# Minibinder designs against FabG-4

The target was 3-oxoacyl-(acyl carrier protein) reductase (FabG-4) from Sulfolobales.

Target sequence, possibly a single domain: MGRLDNKKVAIIGVSEGLGYAVAYFALKEGAQVCINARNENKLKKMKETLSKYGNIQYVVGDVSNIEGARNVLDKCASFLNGIDHLVVTVGGYIEDTIDHFSGLEEMLTNHIKIPLYVINSSLRFLREGSSVVLVSSMSGIGKASPDQLSYAVAKAGLAKEVEIIASELLGKGIRVNGIAPTTIGGEFEPERNWKKLRKLGDDMAPPEDFAKVIIWLLTDESEWVDGVVIPVHGGARLK

Starting binder: MTHEEQVEAKLREIAAAGPTTEEGRNRAYHDMTFELIHVMSGLDQIRALRSIARESDNAQLRTLAAEALDYLIKFIN

The two are predicted to dock like this:
């Protein structure tokens, strides 16, 4: 039996990288999965490929406003007959500077507002034992790097959202955590040997290395981990 | 070799191999990314690709760098 046997997991804002990997590992752990993105063709392909590992459905939708987020979460809950766990993997990366912060609105939307809309839209389904995982970044909680103004500020704010929302939901027995990855490299492929692609100390890693930490945060193995953003850097920050 | 020179060398290999489909080019960009992973960070790759896309004298390399950059950025969360 898997570590998520019969759990109902909604994964919001997937791409062919991290969210796809999270869906795969959740199914391999016995979960029922709902995935969301804006691109129906990508979702159809993911469902087709992943259906042999378990029950997966998709919802096409834009979660960049509260109404869209509510529609997506309601549909996921309908497909799953409830929601036990939530993962928000909405991405986006724009480089900008104090002289020209062209990415500000998009980075705030993707990394600050969307997590709030999605968690708010999930509240009526989440219950004692539910786990929520958000994706911050080492750029937001770690060492500053030039040209990442809006992105890093938004990811730092997201890290604070984890802590605050965890505190608000503590009395309901709902955990909220995050990971702060280094650079996630490339697409996920089921059943590949991803460990051959990297070694400890590398900054970039394939999505599997980050997805497995997210999965652990959904299981009861992490039930005493709450309100934290876990750096996941493979040792790169120690060099 | 600078990070930019290392990335440029990989792009020249891709150009010489001449993949004709988007899928073939994306596979090549994926492979390049993980060949470079042991010698530079993901941000170093992004910055090298952006520099080549903007500044290379070679039009084919500018095009490949821009496409590789878009591929790499797509997976950043």

All structures and outcomes here are model predictions, and none has been checked by experiment.

## Helix 2 and the binder's C-terminal end

Design 1 changed the binder's phenylalanine 34 to tyrosine and leucine 69 to histidine. Phe34, on helix 2, had rested against the target's Gly185, Leu197, Ala205 and Pro206; Leu69, on helix 4, had no lasting contact. In this model, the pair appeared to improve binding, and the design became the parent. Tyr34 hydrogen-bonded to the target's Gly185 backbone, and His69 to its Glu95. Either new bond could have helped.

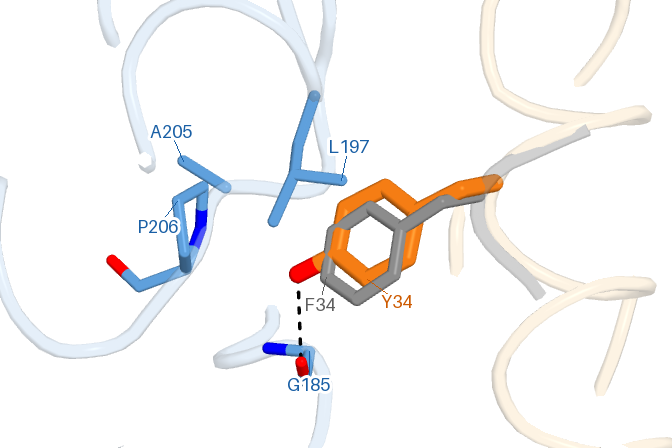
Phenylalanine 34 to tyrosine beside Gly185, Leu197, Ala205 and Pro206, with the old side chain gray, the new one orange and target residues blue. Here and below, any dashes link polar atoms that lie close in one sampled model; only those that persist from model to model count as bonds in the text.

Design 2 swapped arginine 27 to lysine, isoleucine 46 to asparagine, tyrosine 71 to methionine and isoleucine 76 to leucine. Arg27 had paired with the target's Glu189, Ile46 and Tyr71 had only grazed the target, and Ile76 had lain against its Tyr93 and Tyr151, with a backbone hydrogen bond to Gly92. If tested, this design should fall far behind the parent. Asn46 bonded to the target's Tyr93 and Glu95, but the Glu189 salt bridge, Gly92 bond and Tyr151 contact vanished, probably outweighing that gain.

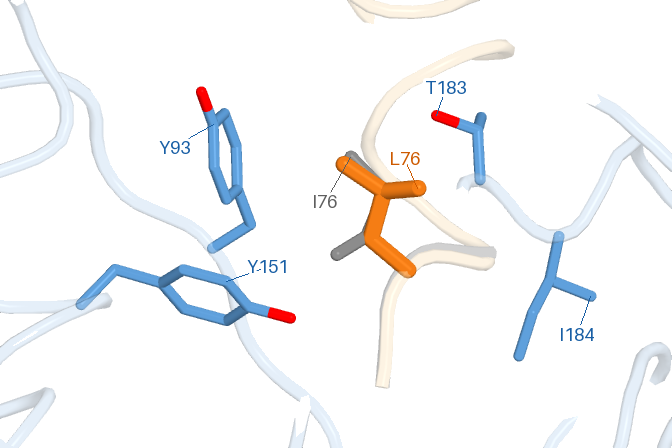
Isoleucine 76 to leucine near the target's Tyr93, Tyr151 and Thr183.

Design 3 changed isoleucine 37 to threonine, glutamine 45 to valine, arginine 47 to aspartate and phenylalanine 75 to leucine. On the target, Ile37 had touched Arg198, Asp202 and Met204; Gln45 had brushed Met204; Arg47 had hydrogen-bonded to Ser145 and Pro146; and Phe75 had covered Glu16, Gly186 and Glu187. Predicted affinity dropped sharply. Asp47 put a negative charge near the target's Glu95 and Asp147, and Leu75 no longer reached Glu16. Repulsion and reduced packing were both plausible causes.

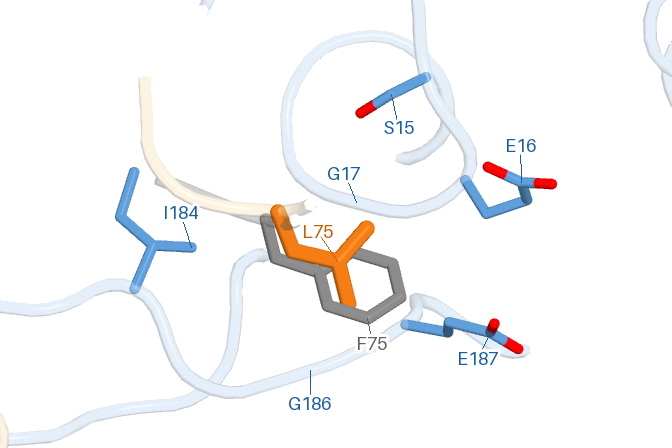
Phenylalanine 75 to leucine near the target's Glu16, Gly186 and Glu187.

Design 4 swapped tyrosine 34 to valine and tyrosine 71 to asparagine. Tyr34 had sat among the target's Gly185, Leu197 and Pro206, while Tyr71 had skimmed Gly186 and Glu187. For this pair, modelled binding got much worse. Val34 scarcely reached the target's Leu197, and Asn71 made no stable contact. Valine was probably too short to replace the ring at 34.

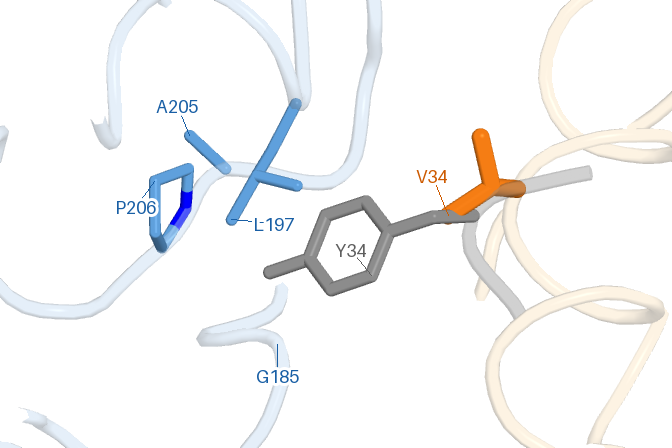
Tyrosine 34 to valine beside the target's Gly185, Leu197 and Pro206.

Design 5 changed histidine 30 to phenylalanine and leucine 72 to methionine. His30 had lightly touched the target's Gly185 and Arg192, and Leu72 its Met204. The prediction was that these swaps strengthened binding, so this became the parent. Phe30 settled on the target's Gly186 and Leu197, and Tyr34 gained contact with Met204, which Met72 only grazed. A nonpolar ring likely suited the leucine surface better than histidine, though the swaps were not separated.

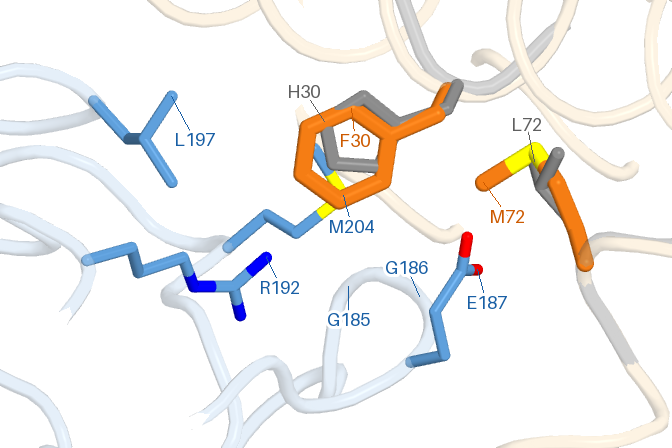
Histidine 30 to phenylalanine and leucine 72 to methionine near the target's Gly186, Leu197 and Met204.

## Helix 3 and its neighbours

Design 6 swapped isoleucine 14 to valine, threonine 33 to serine, isoleucine 37 to alanine and leucine 43 to phenylalanine. Ile14 had been outside the interface. Thr33 and Ile37 had both met the target's Met204, Ile37 also reaching Arg198 and Asp202, and Leu43 had touched Gln148. In the model, the binder appeared better for these swaps, and all four were carried forward. Ser33 and Ala37 still met the target's Met204, while Phe43 spanned Gln148 and Tyr93. The added aromatic contact may have contributed.

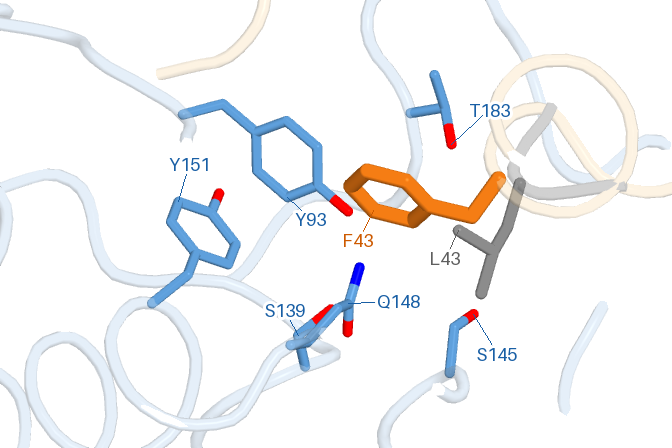
Leucine 43 to phenylalanine near the target's Tyr93 and Gln148.

Design 7 changed glycine 42 to lysine, arginine 47 to methionine, phenylalanine 75 to methionine and asparagine 77 to glycine. On the target, Gly42 had bonded through its backbone to Asp203, Arg47 had leaned on Pro146, and Phe75 had covered Glu16, Gly17, Gly186 and Glu187. Asn77 had nestled against Leu18 and Ile184, hydrogen-bonding to Thr89 and Lys155. In a test, this design would be expected to trail the parent badly. The hydrogen bonds at 42 and 77 disappeared, and Met75 missed the target's Glu16 and Gly17, so the damage may have been shared.

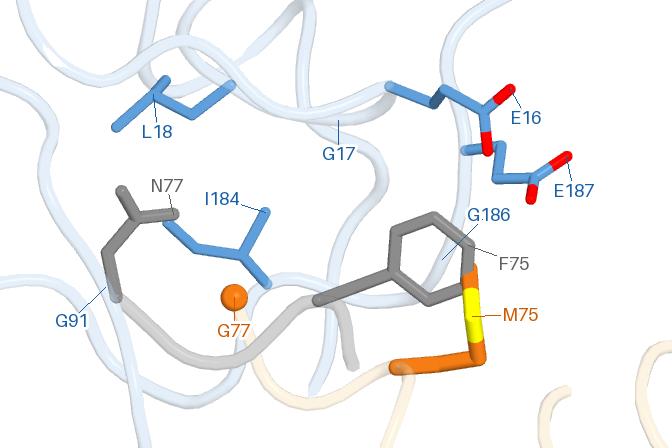
Asparagine 77 to glycine and phenylalanine 75 to methionine near the target's Glu16, Gly17, Leu18 and Ile184.

Design 8 swapped phenylalanine 43, which lay against the target's Tyr93 and Gln148, to alanine, and glutamine 45, which brushed Met204, to proline. Computed affinity decreased relative to the parent. Ala43 made only glancing contacts and Pro45 none that persisted. Lost packing could explain this, as could proline's tendency to disturb a helix.

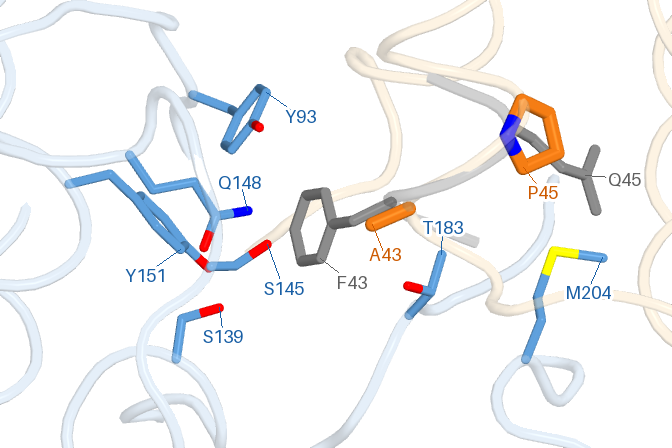
Phenylalanine 43 to alanine and glutamine 45 to proline near the target's Tyr93, Gln148 and Met204.

## Around the target's Leu197 and Asp203

Design 9 changed threonine 21, in a loop outside the interface, to serine, and tyrosine 34, hydrogen-bonded to the target's Gly185, to phenylalanine. Here, predicted binding stayed about where it was, and the parent was kept. Phe34 lost the bond but retained all the packing on the target's Gly185, Leu197, Met204, Ala205 and Pro206. The ring therefore seemed to matter more than the hydroxyl, hinting that design 1 owed more to His69.

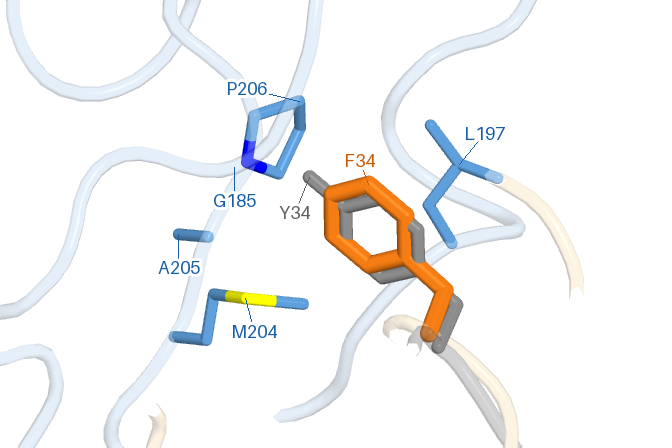
Tyrosine 34 to phenylalanine among the target's Gly185, Leu197, Met204, Ala205 and Pro206.

Design 10 swapped serine 41 to lysine and glycine 42 to valine. Both had engaged the target's Asp203, Ser41 by packing and Gly42 by a backbone hydrogen bond. The model's guess was that these swaps weakened binding. Lys41 hardly touched the target's Asp203, despite its opposite charge. Val42 kept the bond and added contacts with Thr183 and Met204. Its bulk may have crowded the start of helix 3, but the contacts showed no clear cause.

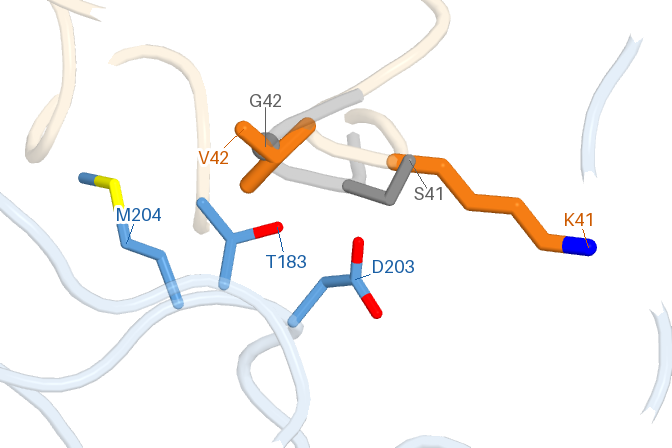
Glycine 42 to valine and serine 41 to lysine beside the target's Thr183, Asp203 and Met204.

## The binder's ring positions and the target's acidic residues

Design 11 changed phenylalanine 30 to leucine and phenylalanine 43 to tryptophan. Phe30 had covered the target's Gly186 and Leu197, and Phe43 its Tyr93 and Gln148. In this model, the pair appeared to leave the binder worse at binding. Trp43 added contact with the target's Tyr151 and a hydrogen bond to Ser139, but Leu30 lost Leu197. Either the loss at 30 dominated or tryptophan fitted less well than its contacts suggested.

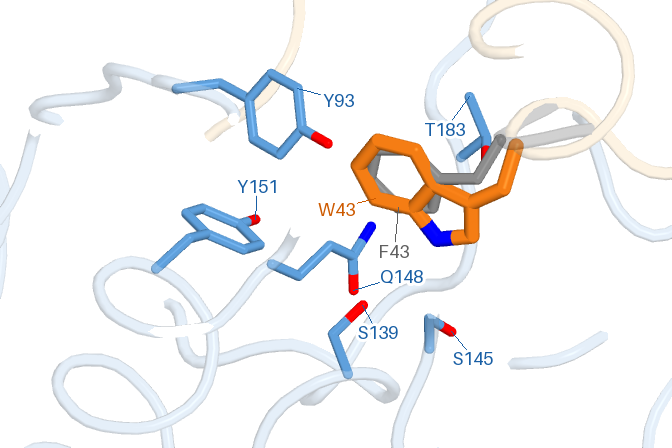
Phenylalanine 43 to tryptophan near the target's Tyr93, Ser139, Gln148 and Tyr151.

Design 12 swapped tyrosine 34, seated between the target's Gly185, Leu197 and Met204 to Pro206, to histidine, and isoleucine 76, against Tyr93 and Tyr151, to lysine. If tested, it should come out behind the parent. Both new residues kept their predecessors' hydrogen bonds and most contacts, although His34 missed the target's Ala205 and the binder's Phe43 slipped off Tyr93. Placing more polar side chains on these largely nonpolar surfaces may have carried a cost.

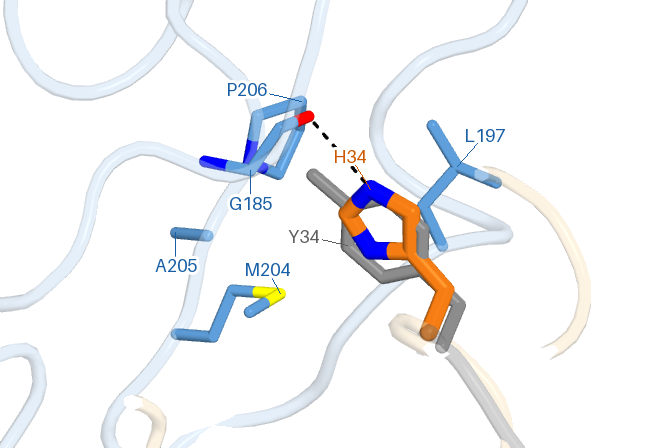
Tyrosine 34 to histidine among the target's Gly185, Leu197, Ala205 and Pro206.

Design 13 changed tyrosine 34 to arginine and phenylalanine 43 to lysine, replacing the rings on the target's Leu197 patch and Tyr93, respectively. Predicted affinity fell steeply. Arg34 hydrogen-bonded to the target's backbone at Leu197 and Met204 but packed only on Met204, and Lys43 bonded to Thr183. Neither charge found a salt bridge, and the new bonds probably could not repay the lost packing.

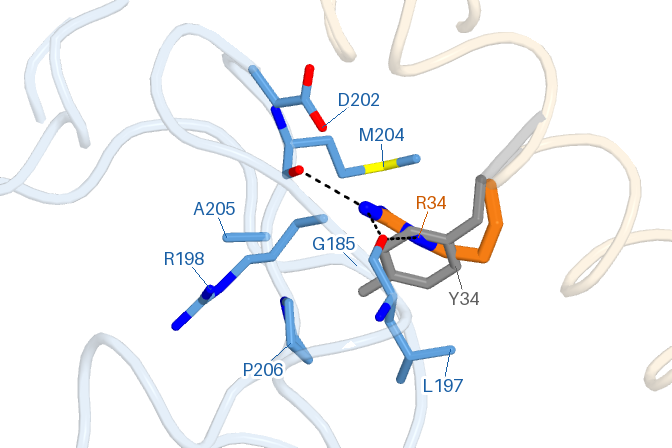
Tyrosine 34 to arginine near the target's Gly185, Leu197, Met204 and Pro206.

Design 14 swapped histidine 38 to lysine and glycine 42 to asparagine. They had hydrogen-bonded to the target's Asp202 and Asp203, respectively. With this pair, modelled binding got worse. Lys38 held no lasting contact, while Asn42 kept its backbone bond and met the target's Thr183 and Met204. Losing the Asp202 bond was a likely cost, and crowding at 42 a possible one.

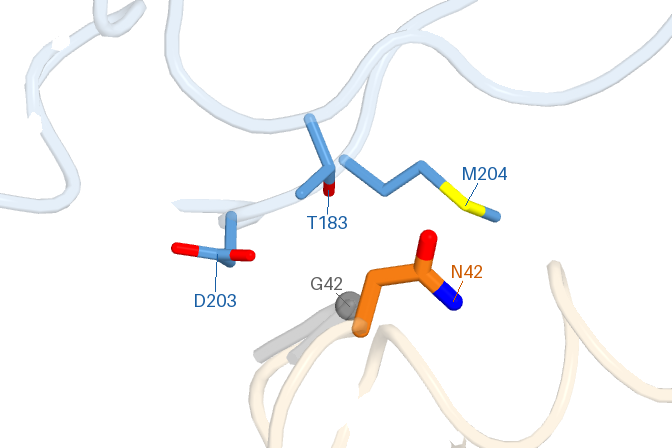
Glycine 42 to asparagine beside the target's Thr183, Asp203 and Met204.

Design 15 changed tyrosine 34, on the target's Leu197 patch, to arginine, and phenylalanine 43, on Tyr93 and Gln148, to tyrosine. The prediction was weaker binding than the parent's. Arg34 again lost the target's Gly185, Ala205 and Pro206, whereas Tyr43 preserved the old contacts and added Ser145. The decline was milder than in design 13, suggesting that 43 tolerated tyrosine better than lysine.

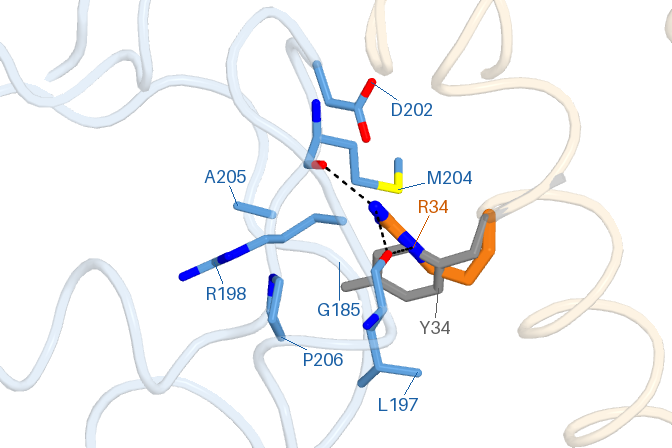
Tyrosine 34 to arginine near the target's Leu197, Met204, Ala205 and Pro206.

Design 16 swapped phenylalanine 43, against the target's Tyr93 and Gln148, to asparagine, and histidine 69, hydrogen-bonded to Glu95, to arginine. In the model, the binder appeared no better or worse, and the parent stayed. Asn43 hydrogen-bonded to the target's Gln148, while Arg69 formed a salt bridge with Glu95 and the binder's Arg50 with Asp147. These polar contacts may have offset the missing ring, which was apparently not essential at 43.

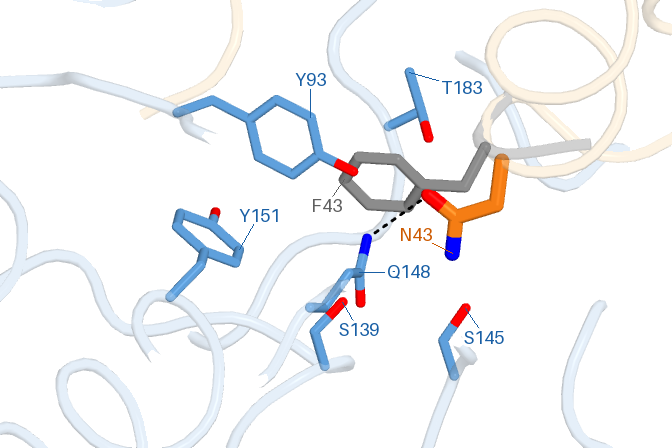
Phenylalanine 43 to asparagine near the target's Tyr93 and Gln148.

## The binder's loops and helix 4

Design 17 changed serine 41 to glycine, isoleucine 46 to leucine, phenylalanine 75 to methionine and asparagine 77 to arginine. On the target, Ser41 had touched Asp203, Ile46 had skimmed Tyr93 and Glu95, Phe75 had covered Glu16, Gly17, Gly186 and Glu187, and Asn77 had sat against Leu18 and Ile184. If tested, it should land well behind the parent. Gly41 loosened from the target's Asp203, Met75 lost Gly17, and Arg77 lost Ile184, though it kept its bonds to Thr89 and Lys155 and added Ser15. These modest changes did not fully explain so large a predicted drop.

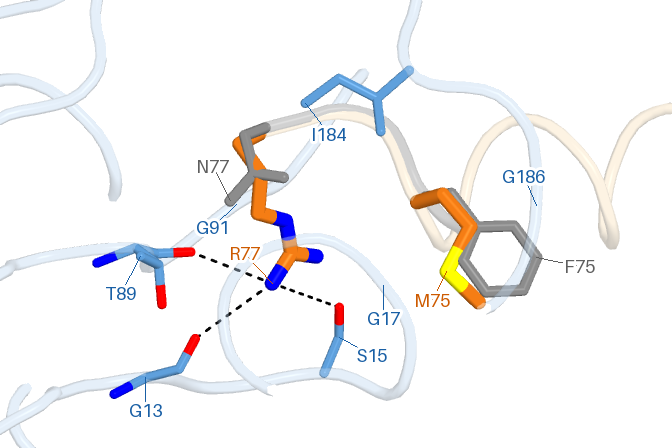
Asparagine 77 to arginine and phenylalanine 75 to methionine near the target's Ser15, Gly17, Thr89 and Ile184.

## What the target wants

Design 6 was the best overall, combining its own swaps with those of designs 1 and 5. It was predicted to bind far better than the starting binder, with a confidently modelled interface.

Final binder: MTHEEQVEAKLREVAAAGPTTEEGRNRAYFDMSYELAHVMSGFDQIRALRSIARESDNAQLRTLAAEAHDYMIKFIN

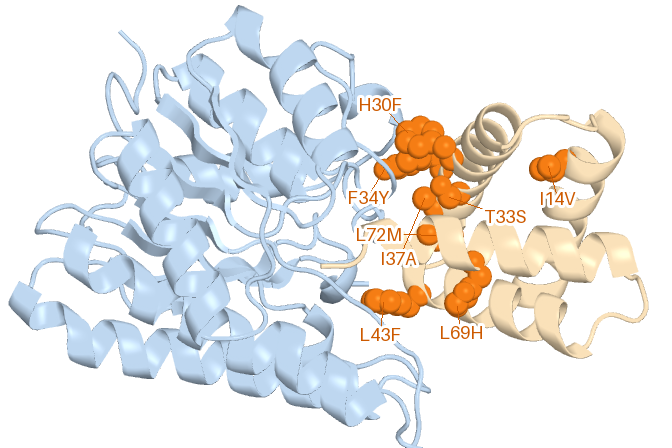
The final complex, with the target pale blue, the binder pale orange and side chains that differ from the start shown as orange spheres.

Swaps always came in groups, so preferences at single positions remain inferences. On helix 2, the predictions favored phenylalanine at 30 and tyrosine or phenylalanine at 34, covering the target's Gly185, Gly186, Leu197 and Met204 to Pro206. Small residues sufficed at 33 and 37. The binder's His38, Ser41 and Gly42 were best left against the target's Asp202 and Asp203.

At 43, the predictions favored phenylalanine against the target's Tyr93 and Gln148, although asparagine did about as well when accompanied by Arg69. The target's Glu95 suited hydrogen-bond donors or positive charges, supplied by the binder's Arg50 and by histidine or arginine at 69. Every design that altered the binder's terminal Phe75, Ile76 or Asn77 was predicted to bind worse, which argued for keeping that ring, branched side chain and small amide.

The predictions argued against short or charged residues at 34, any side chain tried at 42, lysine at 43, and an acid at 47 near the target's Glu95 and Asp147.